# Designing an antibody against a RelE/ParE family toxin

The target is a type II toxin-antitoxin system toxin of the RelE/ParE family, from the Rhizobium/Agrobacterium group. The binder is an antibody Fv.

Target sequence: MIVIIKPAARSDILRQVDYYGGIGLRDIGERFLVSVQSSIDVLTTAPLGGSPRYFADEELLGLRSWPVKSFEAFRIYYIPQDDRLIVVRVLHGRRDVEGIFDEDPDADH

Starting design: VH: EVQLVESGGGLVKPGGSLRLSCAASGFTFSNHHMNWVRQAPGKGLEWVGRIGTKFSGNPTDYAAPVKGRFTISRDDSKNTLYLQMNSLKSEDTAVYYCTTFAYELIDDYDSDYWGQGTLVTVSS VL: QSVLTQPPSVSGAPGQRVTISCTGSSSNIGGGRRVYWYQQLPGTAPKLIIYGKGKRASGVPDRFSASKSGPSASLAITGLQAEDEADYYCQSRPGSPRGPAVFGTGTKVTVL

Predicted structure:
């Protein structure tokens, strides 16, 4: 099964790693990255294991969420397919997730 | 060399039924939500309905004019999309296309695949 | 039953700029929905030209661009060429989970 990490998800992961590094917790940032990878590896063997999520945007049809192991305030938002797993976002659970997915990404012209 | 080939169109009387098929090749059919779009002669495009992937639970959605009369199904083992059309009306006369629509989040690349269309004529 | 209204036709000479409006409502385009643009050459199936956040589809020249403001969207073609003579459709996709996709009324572009 091929893992596709979309640009926004990559940015989410890197932003969190950079946050830990910037406050002197580089070791925790490295562990976060390893935990994200480990959680994705689990999903490649059990792609329907995550909780279904329903949002207005049709492009999110089939979206699921899964906690990041050892960092369970963070959730991986993904769409499983037959031969691939598409990681859409990696977000902290206290953020307004419904607002994030329902916002117009193209407000600027 | 992606292909979508519709078949099963023809002439039918009002109240009749037809079943359209769309044979897919050159891509992983099971990864795509599939759509039917129709175009009456000399008219614009009209979305007919959609069936999602098996990973989304194969949800179906229909345009209001066809809801209850048309049924979309798919067979991923045969790479084939179907449209069962019942209680046909003259307003259903159109070229019928199957298409994948491009979805940025589901597909890495341009997945705008369309068939050539099949003509359905509903006439007394 | 939402409607996306387009002008029936626009025309321009080779090299000119034309724009095609697509007017919806606060419940579709004005509600933040993505707007897609299709080109249909005579006798052929439609082809996507703009998708996602205004990204051009593969092989579409950079003289095609799109914008969105409030309940309206616009497709612009600069450097108009004879091969651009076609019908053009905007499309919005569902804003409720699993709602209908909606095509615009269509615009014929004529190259003079």
């Amino acid at each position: 099964m091929i893992v596709i990490i979309k640009p926004a998800a990559r940015s989410d992961i890197l932003r969190q790693v950079d946050y830990y590094g910037g406050i002197g917790l580089r070791d925790i940032g490295e562990r976060f990255l390893v935990s994200v990878q480990s959680s994705i590896d689990v999903l490649t063997t059990a792609p329907l294991g995550g909780s279904p999520r329903y949002f207005a945007d049709e492009e999110l049809l089939g979206l699921r969420s899964w906690p990041v192991k050892s960092f369970e305030a963070f959730r991986i938002y993904y769409i499983p397919q037959d031969d691939r797993l598409i990681v859409v976002r990696v977000l902290h659970g206290r953020r307004d997730v419904e607002g994030i997915f329902d916002e117009d990404p193209d407000a600027d012209h | 060399e992606v292909q979508l080939v519709e078949s099963g169109g023809g002439l039918v009387k009002p109240g009749g039924s037809l079943r359209l098929s769309c044979a897919a090749s050159g891509f992983t059919f099971s990864n795509h939500h599939m759509n039917w779009v129709r175009q009456a002669p000399g008219k614009g495009l009209e979305w007919v309905g959609r069936i999602g992937t098996k990973f989304s639970g194969n949800p179906t959605d229909y345009a209001a004019p066809v809801k209850g009369r048309f049924t979309i199904s798919r067979d991923d083992s045969k790479n084939t999309l179907y449209l069962q059309m019942n209680s046909l009306k003259s307003e259903d006369t159109a070229v019928y296309y199957c298409t994948t629509f491009a979805y940025e989040l589901i597909d890495d690349y341009d997945s705008d695949y369309w068939g050539q269309g099949t003509l359905v004529t509903v006439s007394s | 039953q939402s409607v996306l209204t387009q002008p029936p036709s626009v025309s321009g000479a080779p090299g000119q700029r034309v724009t095609i409006s697509c007017t919806g409502s606060s419940s579709n385009i004005g509600g933040g929905r993505r707007v897609y643009w299709y080109q249909q050459l005579p006798g052929t199936a439609p082809k996507l030209i703009i998708y996602g956040k205004g990204k051009r589809a593969s092989g579409v020249p950079d003289r095609f661009s799109a914008s969105k403001s409030g309940p309206s969207a616009s497709l612009a073609i600069t450097g108009l060429q004879a091969e651009d003579e076609a019908d053009y459709y905007c499309q919005s996709r569902p804003g409720s989970p699993r709602g209908p996709a909606v095509f615009g009324t269509g615009t014929k572009v004529t190259v003079l």

The site includes an acidic run at Asp57–Glu59, the neighbouring Leu61, a loop at Gln81–Asp83 and a strand bearing Arg84 and Val88. Antibody residues carry H: (heavy) or L: (light), and target residues have no prefix. Numbering is sequential along each chain, not by an antibody scheme. All structures and binding outcomes here are computed, not measured.

## Design 1

Is combining H:p.Arg50His, H:p.Tyr103Lys and H:p.Leu105Ile an upgrade or a downgrade from the starting design?

Result: A predicted downgrade. Originally, H:Arg50 in CDR-H2 forms a salt bridge with Glu58. In CDR-H3, H:Tyr103 hydrogen-bonds to Glu58 and H:Leu105 rests against Glu59, Leu60 and Val88. The variant has no reliable modelled position, and any of the three replacements could be responsible.

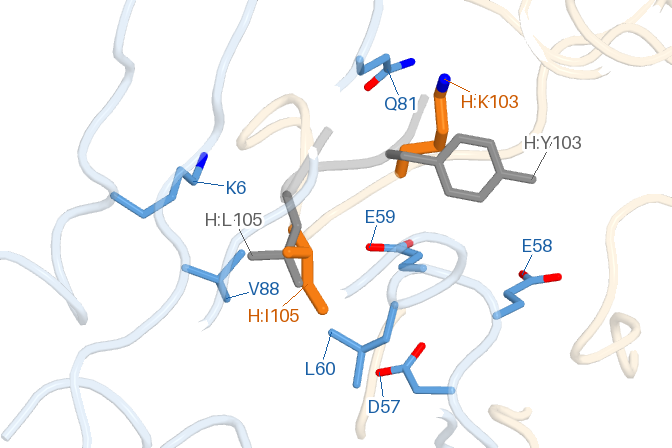
H:p.Leu105Ile and H:p.Tyr103Lys near Glu58, Glu59 and Val88, with old side chains gray, new ones orange and target residues blue. In every panel, a dashed line is a polar contact in that particular model; a bond that most other predictions lack is treated as absent in the text.

## Design 2

What do H:p.Arg50Gly and H:p.Asp107Lys do to affinity?

Result: They sharply reduce predicted affinity, and no dependable complex emerges. Glycine cannot keep the salt bridge to Glu58. H:Asp107 only grazes Arg84, but lysine there may bring two positive charges together.

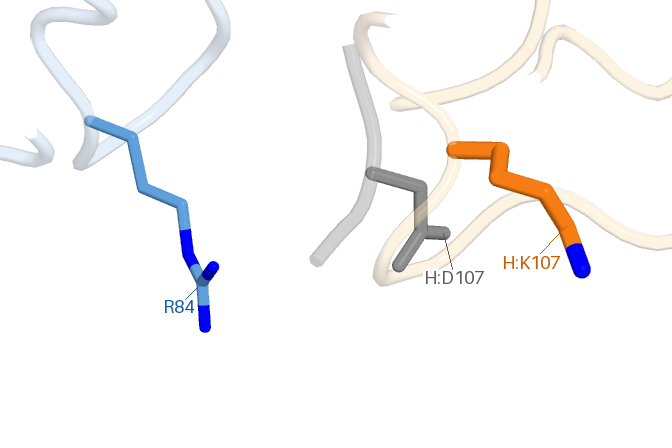
H:p.Asp107Lys beside Arg84.

## Design 3

Do H:p.Ser30Met, H:p.His33Tyr and H:p.Lys54Arg make a weaker binder?

Result: Yes, a much weaker one in the prediction. In CDR-H1, H:Ser30 hydrogen-bonds to Asp82 and H:His33 lies against Leu61, while H:Lys54 in CDR-H2 hardly reaches Asp82. Bulkier side chains may crowd this edge, though the variant's placement is too uncertain to tell.

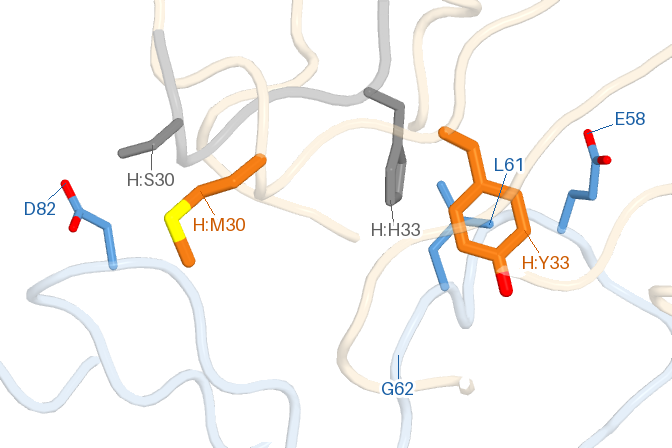
H:p.His33Tyr and H:p.Ser30Met near Leu61 and Asp82.

## Design 4

Do H:p.Arg50Lys and L:p.Gly32Leu hold the target more firmly than the best design so far does?

Result: No, far less firmly, the model predicts, and it finds no convincing fit. Lysine keeps the charge that pairs with Glu58 but is shorter than arginine. Leucine adds bulk to CDR-L1 where glycine just brushes Asp104. Either could be the obstacle.

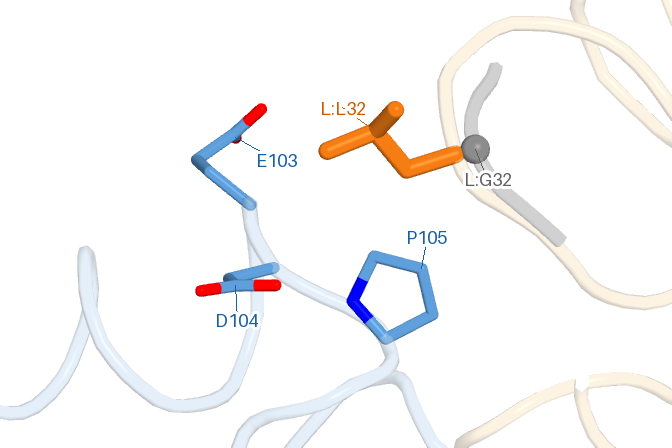
L:p.Gly32Leu near Glu103, Asp104 and Pro105.

## Design 5

Would L:p.Arg93Tyr bind better or worse than the best design so far?

Result: Better, by prediction, and it is carried forward. Both side chains sit against Glu58 from CDR-L3, so that contact alone does not explain the gain. The ring may help its neighbours settle: H:His33 gains a hydrogen bond to the Leu61 backbone, H:Ile106 meets Ile79, and L:Arg34 pairs with Glu58. Some contacts go, including the salt bridge from H:Asp108 to Lys6.

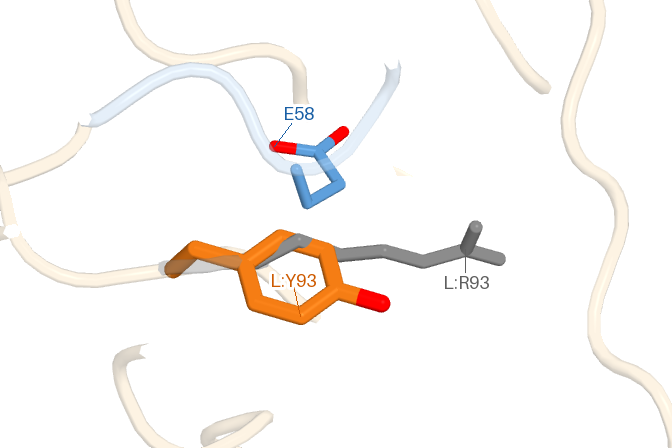
L:p.Arg93Tyr beside Glu58, with the old binder overlaid on the new pose.

## Design 6

Is combining H:p.His33Tyr, H:p.Ile106Gly and L:p.Tyr93Arg an upgrade or a downgrade?

Result: A large predicted downgrade, with no trustworthy complex. The design undoes the previous gain and replaces the histidine that bonds to Leu61. Glycine also removes the hydrophobic side chain covering Ile79 and Ile86. These effects cannot be separated.

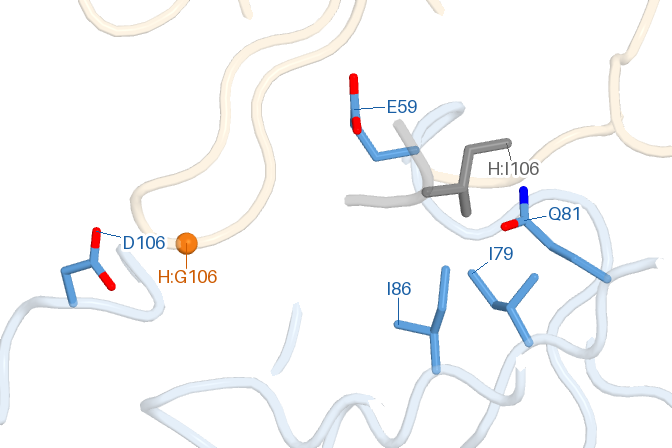
H:p.Ile106Gly near Ile79, Gln81 and Ile86, overlaid on the earlier design's pose.

## Design 7

What do H:p.Arg50Ser, H:p.Ser56Glu and L:p.Arg33Leu do to affinity?

Result: They greatly reduce predicted affinity and leave the binding position unresolved. Beforehand, H:Arg50 and H:Ser56 only skim Leu61 and Gly62 respectively, while L:Arg33 forms a salt bridge with Asp102. Losing two positive charges and adding a negative one probably suits this acidic surface poorly.

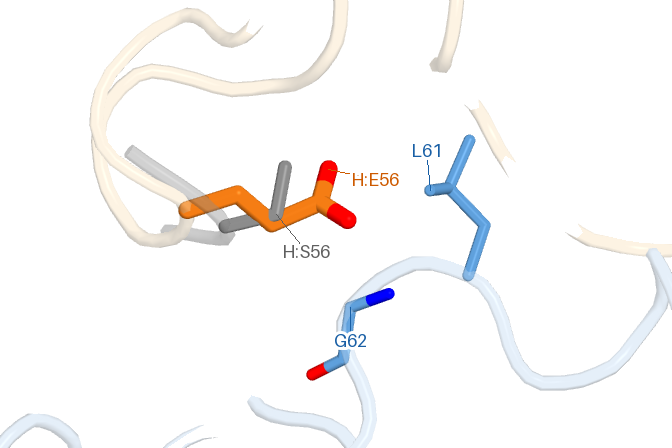
H:p.Ser56Glu near Leu61 and Gly62, overlaid on the earlier design's pose.

## Design 8

Does H:p.Ser30Ala make a weaker binder?

Result: Yes, it is predicted to be weaker. Serine touches and hydrogen-bonds to Asp82, whereas alanine makes no lasting contact. The salt bridge from L:Arg34 to Glu58 also disappears. This lone replacement suggests that the small hydroxyl is useful here.

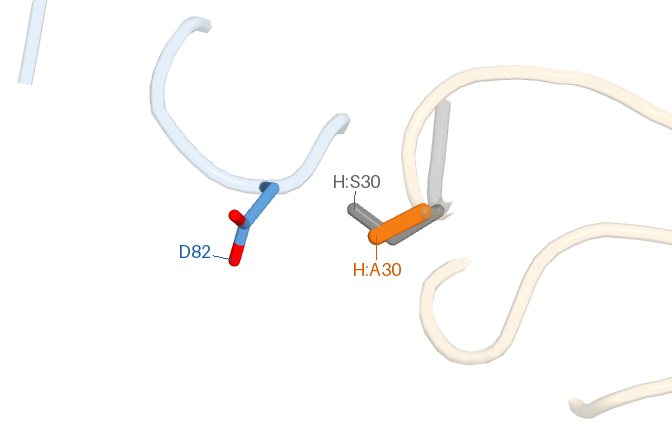
H:p.Ser30Ala beside Asp82.

## Design 9

Do H:p.Phe55Tyr and H:p.Ile106Val hold the target more firmly than the best design so far does?

Result: Yes, more firmly in the model, and both are kept. H:Tyr55 retains phenylalanine's contacts with Pro80, Gln81 and Asp82, reaches Leu48, and adds a hydrogen bond to Asp82 and a backbone one with Arg64. H:Val106 still covers Ile79 and Ile86, although the backbone bond to Gln81 goes. Tyrosine's polar tip plausibly helps, but neither replacement is tested alone.

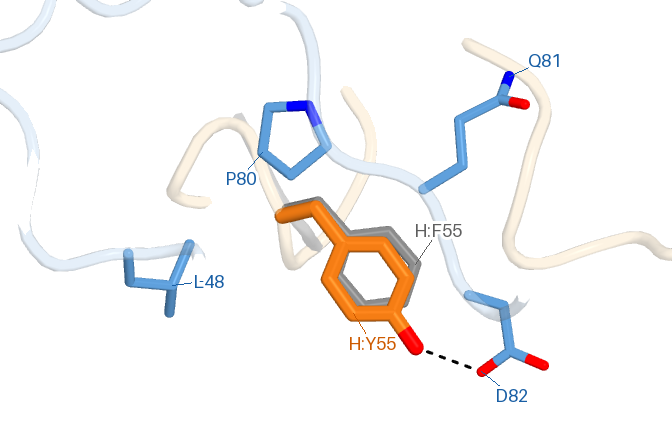
H:p.Phe55Tyr among Leu48, Pro80, Gln81 and Asp82.

## Design 10

Would H:p.Asn31Lys, H:p.Leu105Lys, H:p.Asp108Gln and L:p.Arg33Val together bind better or worse than the best design so far?

Result: Far worse, by prediction, with no credible placement. H:Asn31 hydrogen-bonds along Gln81–Asp83, H:Asp108 pairs with Arg84, and L:Arg33 bonds to the Asp102 backbone. All three are replaced, and lysine at H:105 brings positive charge to where leucine meets Lys6 and Val88.

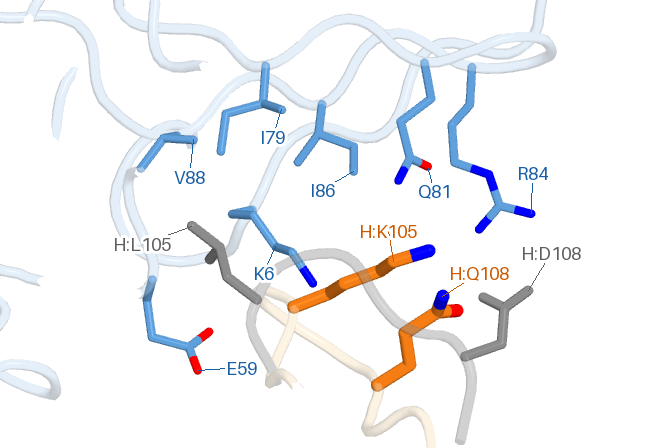
H:p.Leu105Lys and H:p.Asp108Gln near Lys6, Arg84 and Val88, overlaid on the earlier design's pose.

## Design 11

Is H:p.Glu104Ala an upgrade or a downgrade?

Result: A predicted downgrade. Alanine removes a negative charge close to Asp106, which might seem helpful, and this CDR-H3 position's backbone bond switches from Glu59 to Lys6. Elsewhere H:Arg50 regains Glu58, but L:Arg34 loses it, H:Val106 leaves Ile86, and H:Tyr55 loses its bond with Arg64. The rearrangement may cost more than the charge relief gains.

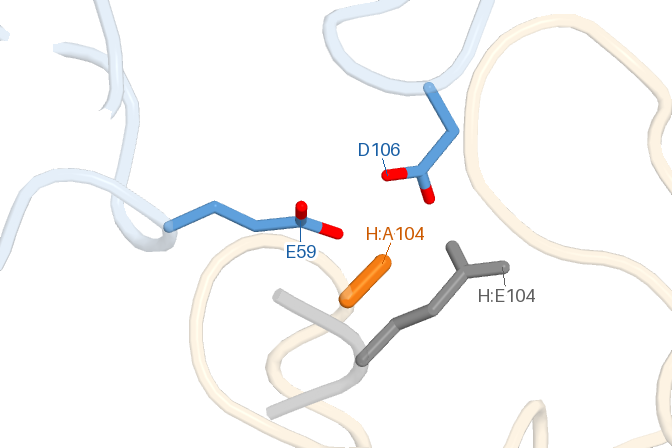
H:p.Glu104Ala near Glu59 and Asp106.

## Design 12

What does H:p.Tyr55His do to affinity?

Result: It reduces predicted affinity sharply, and the complex can no longer be placed reliably. Tyrosine spans Leu48 and Pro80–Asp82. Since phenylalanine also works here, histidine's ring is probably too small or too polar for this patch.

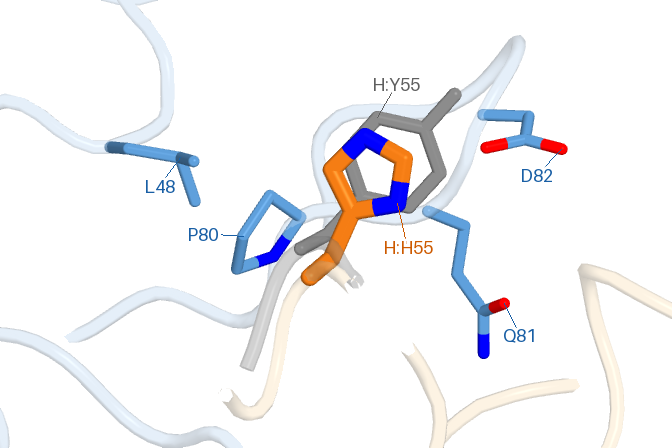
H:p.Tyr55His among Leu48, Pro80, Gln81 and Asp82.

## Design 13

Does L:p.Pro94Asp make a weaker binder?

Result: Not weaker, just about equivalent in the prediction, and proline stays. In CDR-L3, proline hardly touches Ala56 and aspartate has no steady partner. The antibody shifts, gaining heavy-chain contacts with Glu58 and Asp82 while losing others with Lys6, Arg64 and Ile79, an apparently even trade.

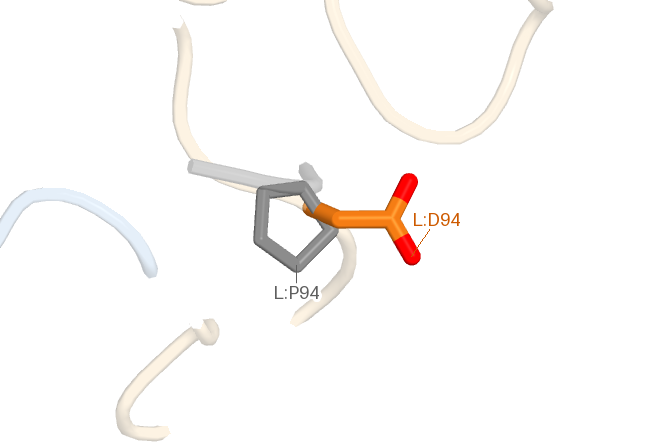
L:p.Pro94Asp, with no target residue close enough to draw.

## Design 14

Do H:p.His33Gln, L:p.Tyr36Phe, L:p.Pro97Tyr and L:p.Arg98Lys hold the target more firmly than the best design so far does?

Result: No, far less firmly in the model, which settles on no clear complex. Phenylalanine lacks the hydroxyl that L:Tyr36 offers Glu58. The other replacements alter H:His33 on Leu61, L:Pro97 on Tyr54 and Phe55, and L:Arg98 on Tyr54, so no single cause stands out.

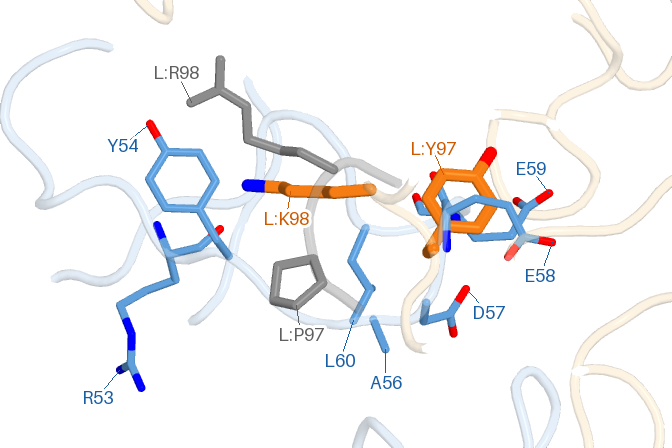
L:p.Pro97Tyr and L:p.Arg98Lys near Tyr54 and Ala56–Glu59, overlaid on the earlier design's pose.

## Design 15

Would H:p.Gly52Leu, H:p.Asn58Gly, L:p.Gly52Arg and L:p.Pro94Ala together bind better or worse than the best design so far?

Result: Better, by prediction, and all four are kept. Two glycines without steady contacts give way to side chains that reach the target: H:Leu52 makes a hydrophobic contact with Leu61, and L:Arg52 in CDR-L2 touches and hydrogen-bonds to His109. Position H:58 remains out of contact, and L:94 still only grazes Ala56. The new contacts may outweigh the lost bonds to Arg64 and Arg84, though the credit belongs to the group.

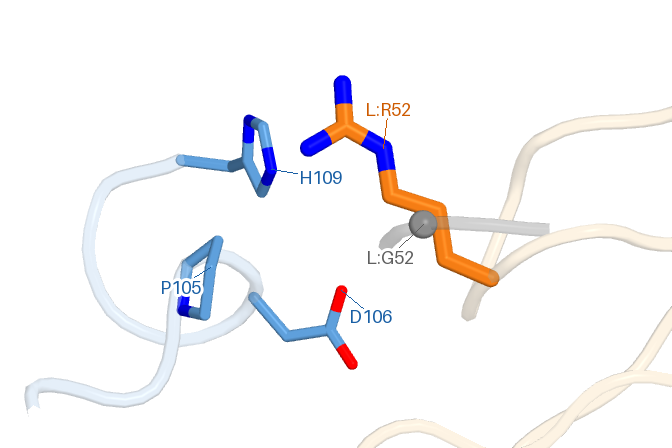
L:p.Gly52Arg near Pro105, Asp106 and His109.

## Design 16

Is combining H:p.Ser56Ala, H:p.Ala102Ile and H:p.Glu104Ala an upgrade or a downgrade?

Result: A predicted upgrade, and all three are kept. The replaced positions do not explain it directly. H:56 loosens its contact with Gly62, H:102 stops brushing Glu59, and H:104 loses its backbone bond to Glu59. Elsewhere, H:Tyr55 regains Leu48 and Arg64, and H:Asp108 pairs with Arg84 again, while two hydrogen bonds to Gln81 and Glu59 go. H:p.Glu104Ala is unfavorable alone in design 11, so either its effect depends on context or its companions compensate.

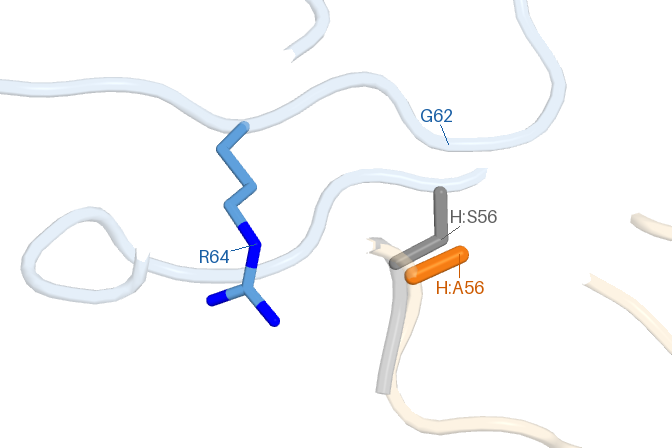
H:p.Ser56Ala near Gly62 and Arg64.

## The final design

Design 16 is the best overall. It combines the replacements from designs 5, 9, 15 and 16, has a confidently modelled interface, and is predicted to bind far better than the start.

Final sequence: VH: EVQLVESGGGLVKPGGSLRLSCAASGFTFSNHHMNWVRQAPGKGLEWVGRILTKYAGGPTDYAAPVKGRFTISRDDSKNTLYLQMNSLKSEDTAVYYCTTFIYALVDDYDSDYWGQGTLVTVSS VL: QSVLTQPPSVSGAPGQRVTISCTGSSSNIGGGRRVYWYQQLPGTAPKLIIYRKGKRASGVPDRFSASKSGPSASLAITGLQAEDEADYYCQSYAGSPRGPAVFGTGTKVTVL

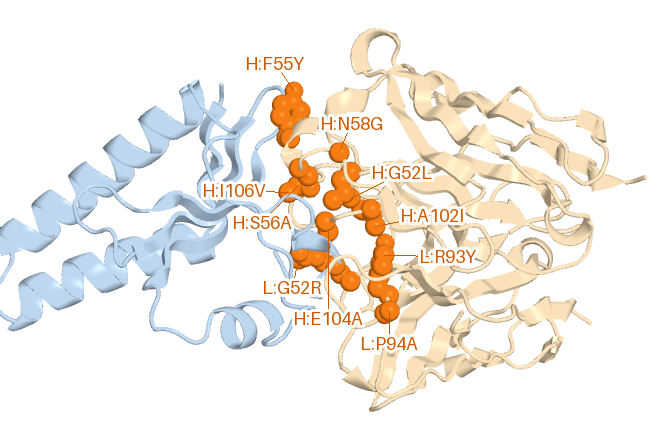
The final complex, with the target pale blue, the binder pale orange and side chains that differ from the start as orange spheres.

## What this target wants from a binder

The predictions favor positive and hydrogen-bonding side chains facing the acidic surface. L:Arg34 pairs with Asp57, Glu58, Glu59 and Asp106, L:Arg33 with Asp102, and L:Arg52 with Glu59. Tyrosines at L:36, L:93 and H:103 surround Glu58, and at L:93 tyrosine outperforms arginine, so charge alone is not the rule. The basic Arg84 takes an acid, H:Asp108.

They also favor a large aromatic ring at H:55, with H:Asn31 bonding to the same Gln81–Asp83 loop. Aliphatic side chains suit H:105 against Val88 and H:106 against Ile79 and Ile86. Leu61 is covered by H:His33, H:Arg50 and H:Leu52.

The clearest things to avoid are histidine at H:55 and alanine at H:30, with alanine at H:104 doubtful on its own. Every design that replaces H:Arg50, H:His33, H:Leu105 or L:Arg33 also fares worse, but always alongside other replacements, so the predictions favor keeping these residues without showing that each is essential.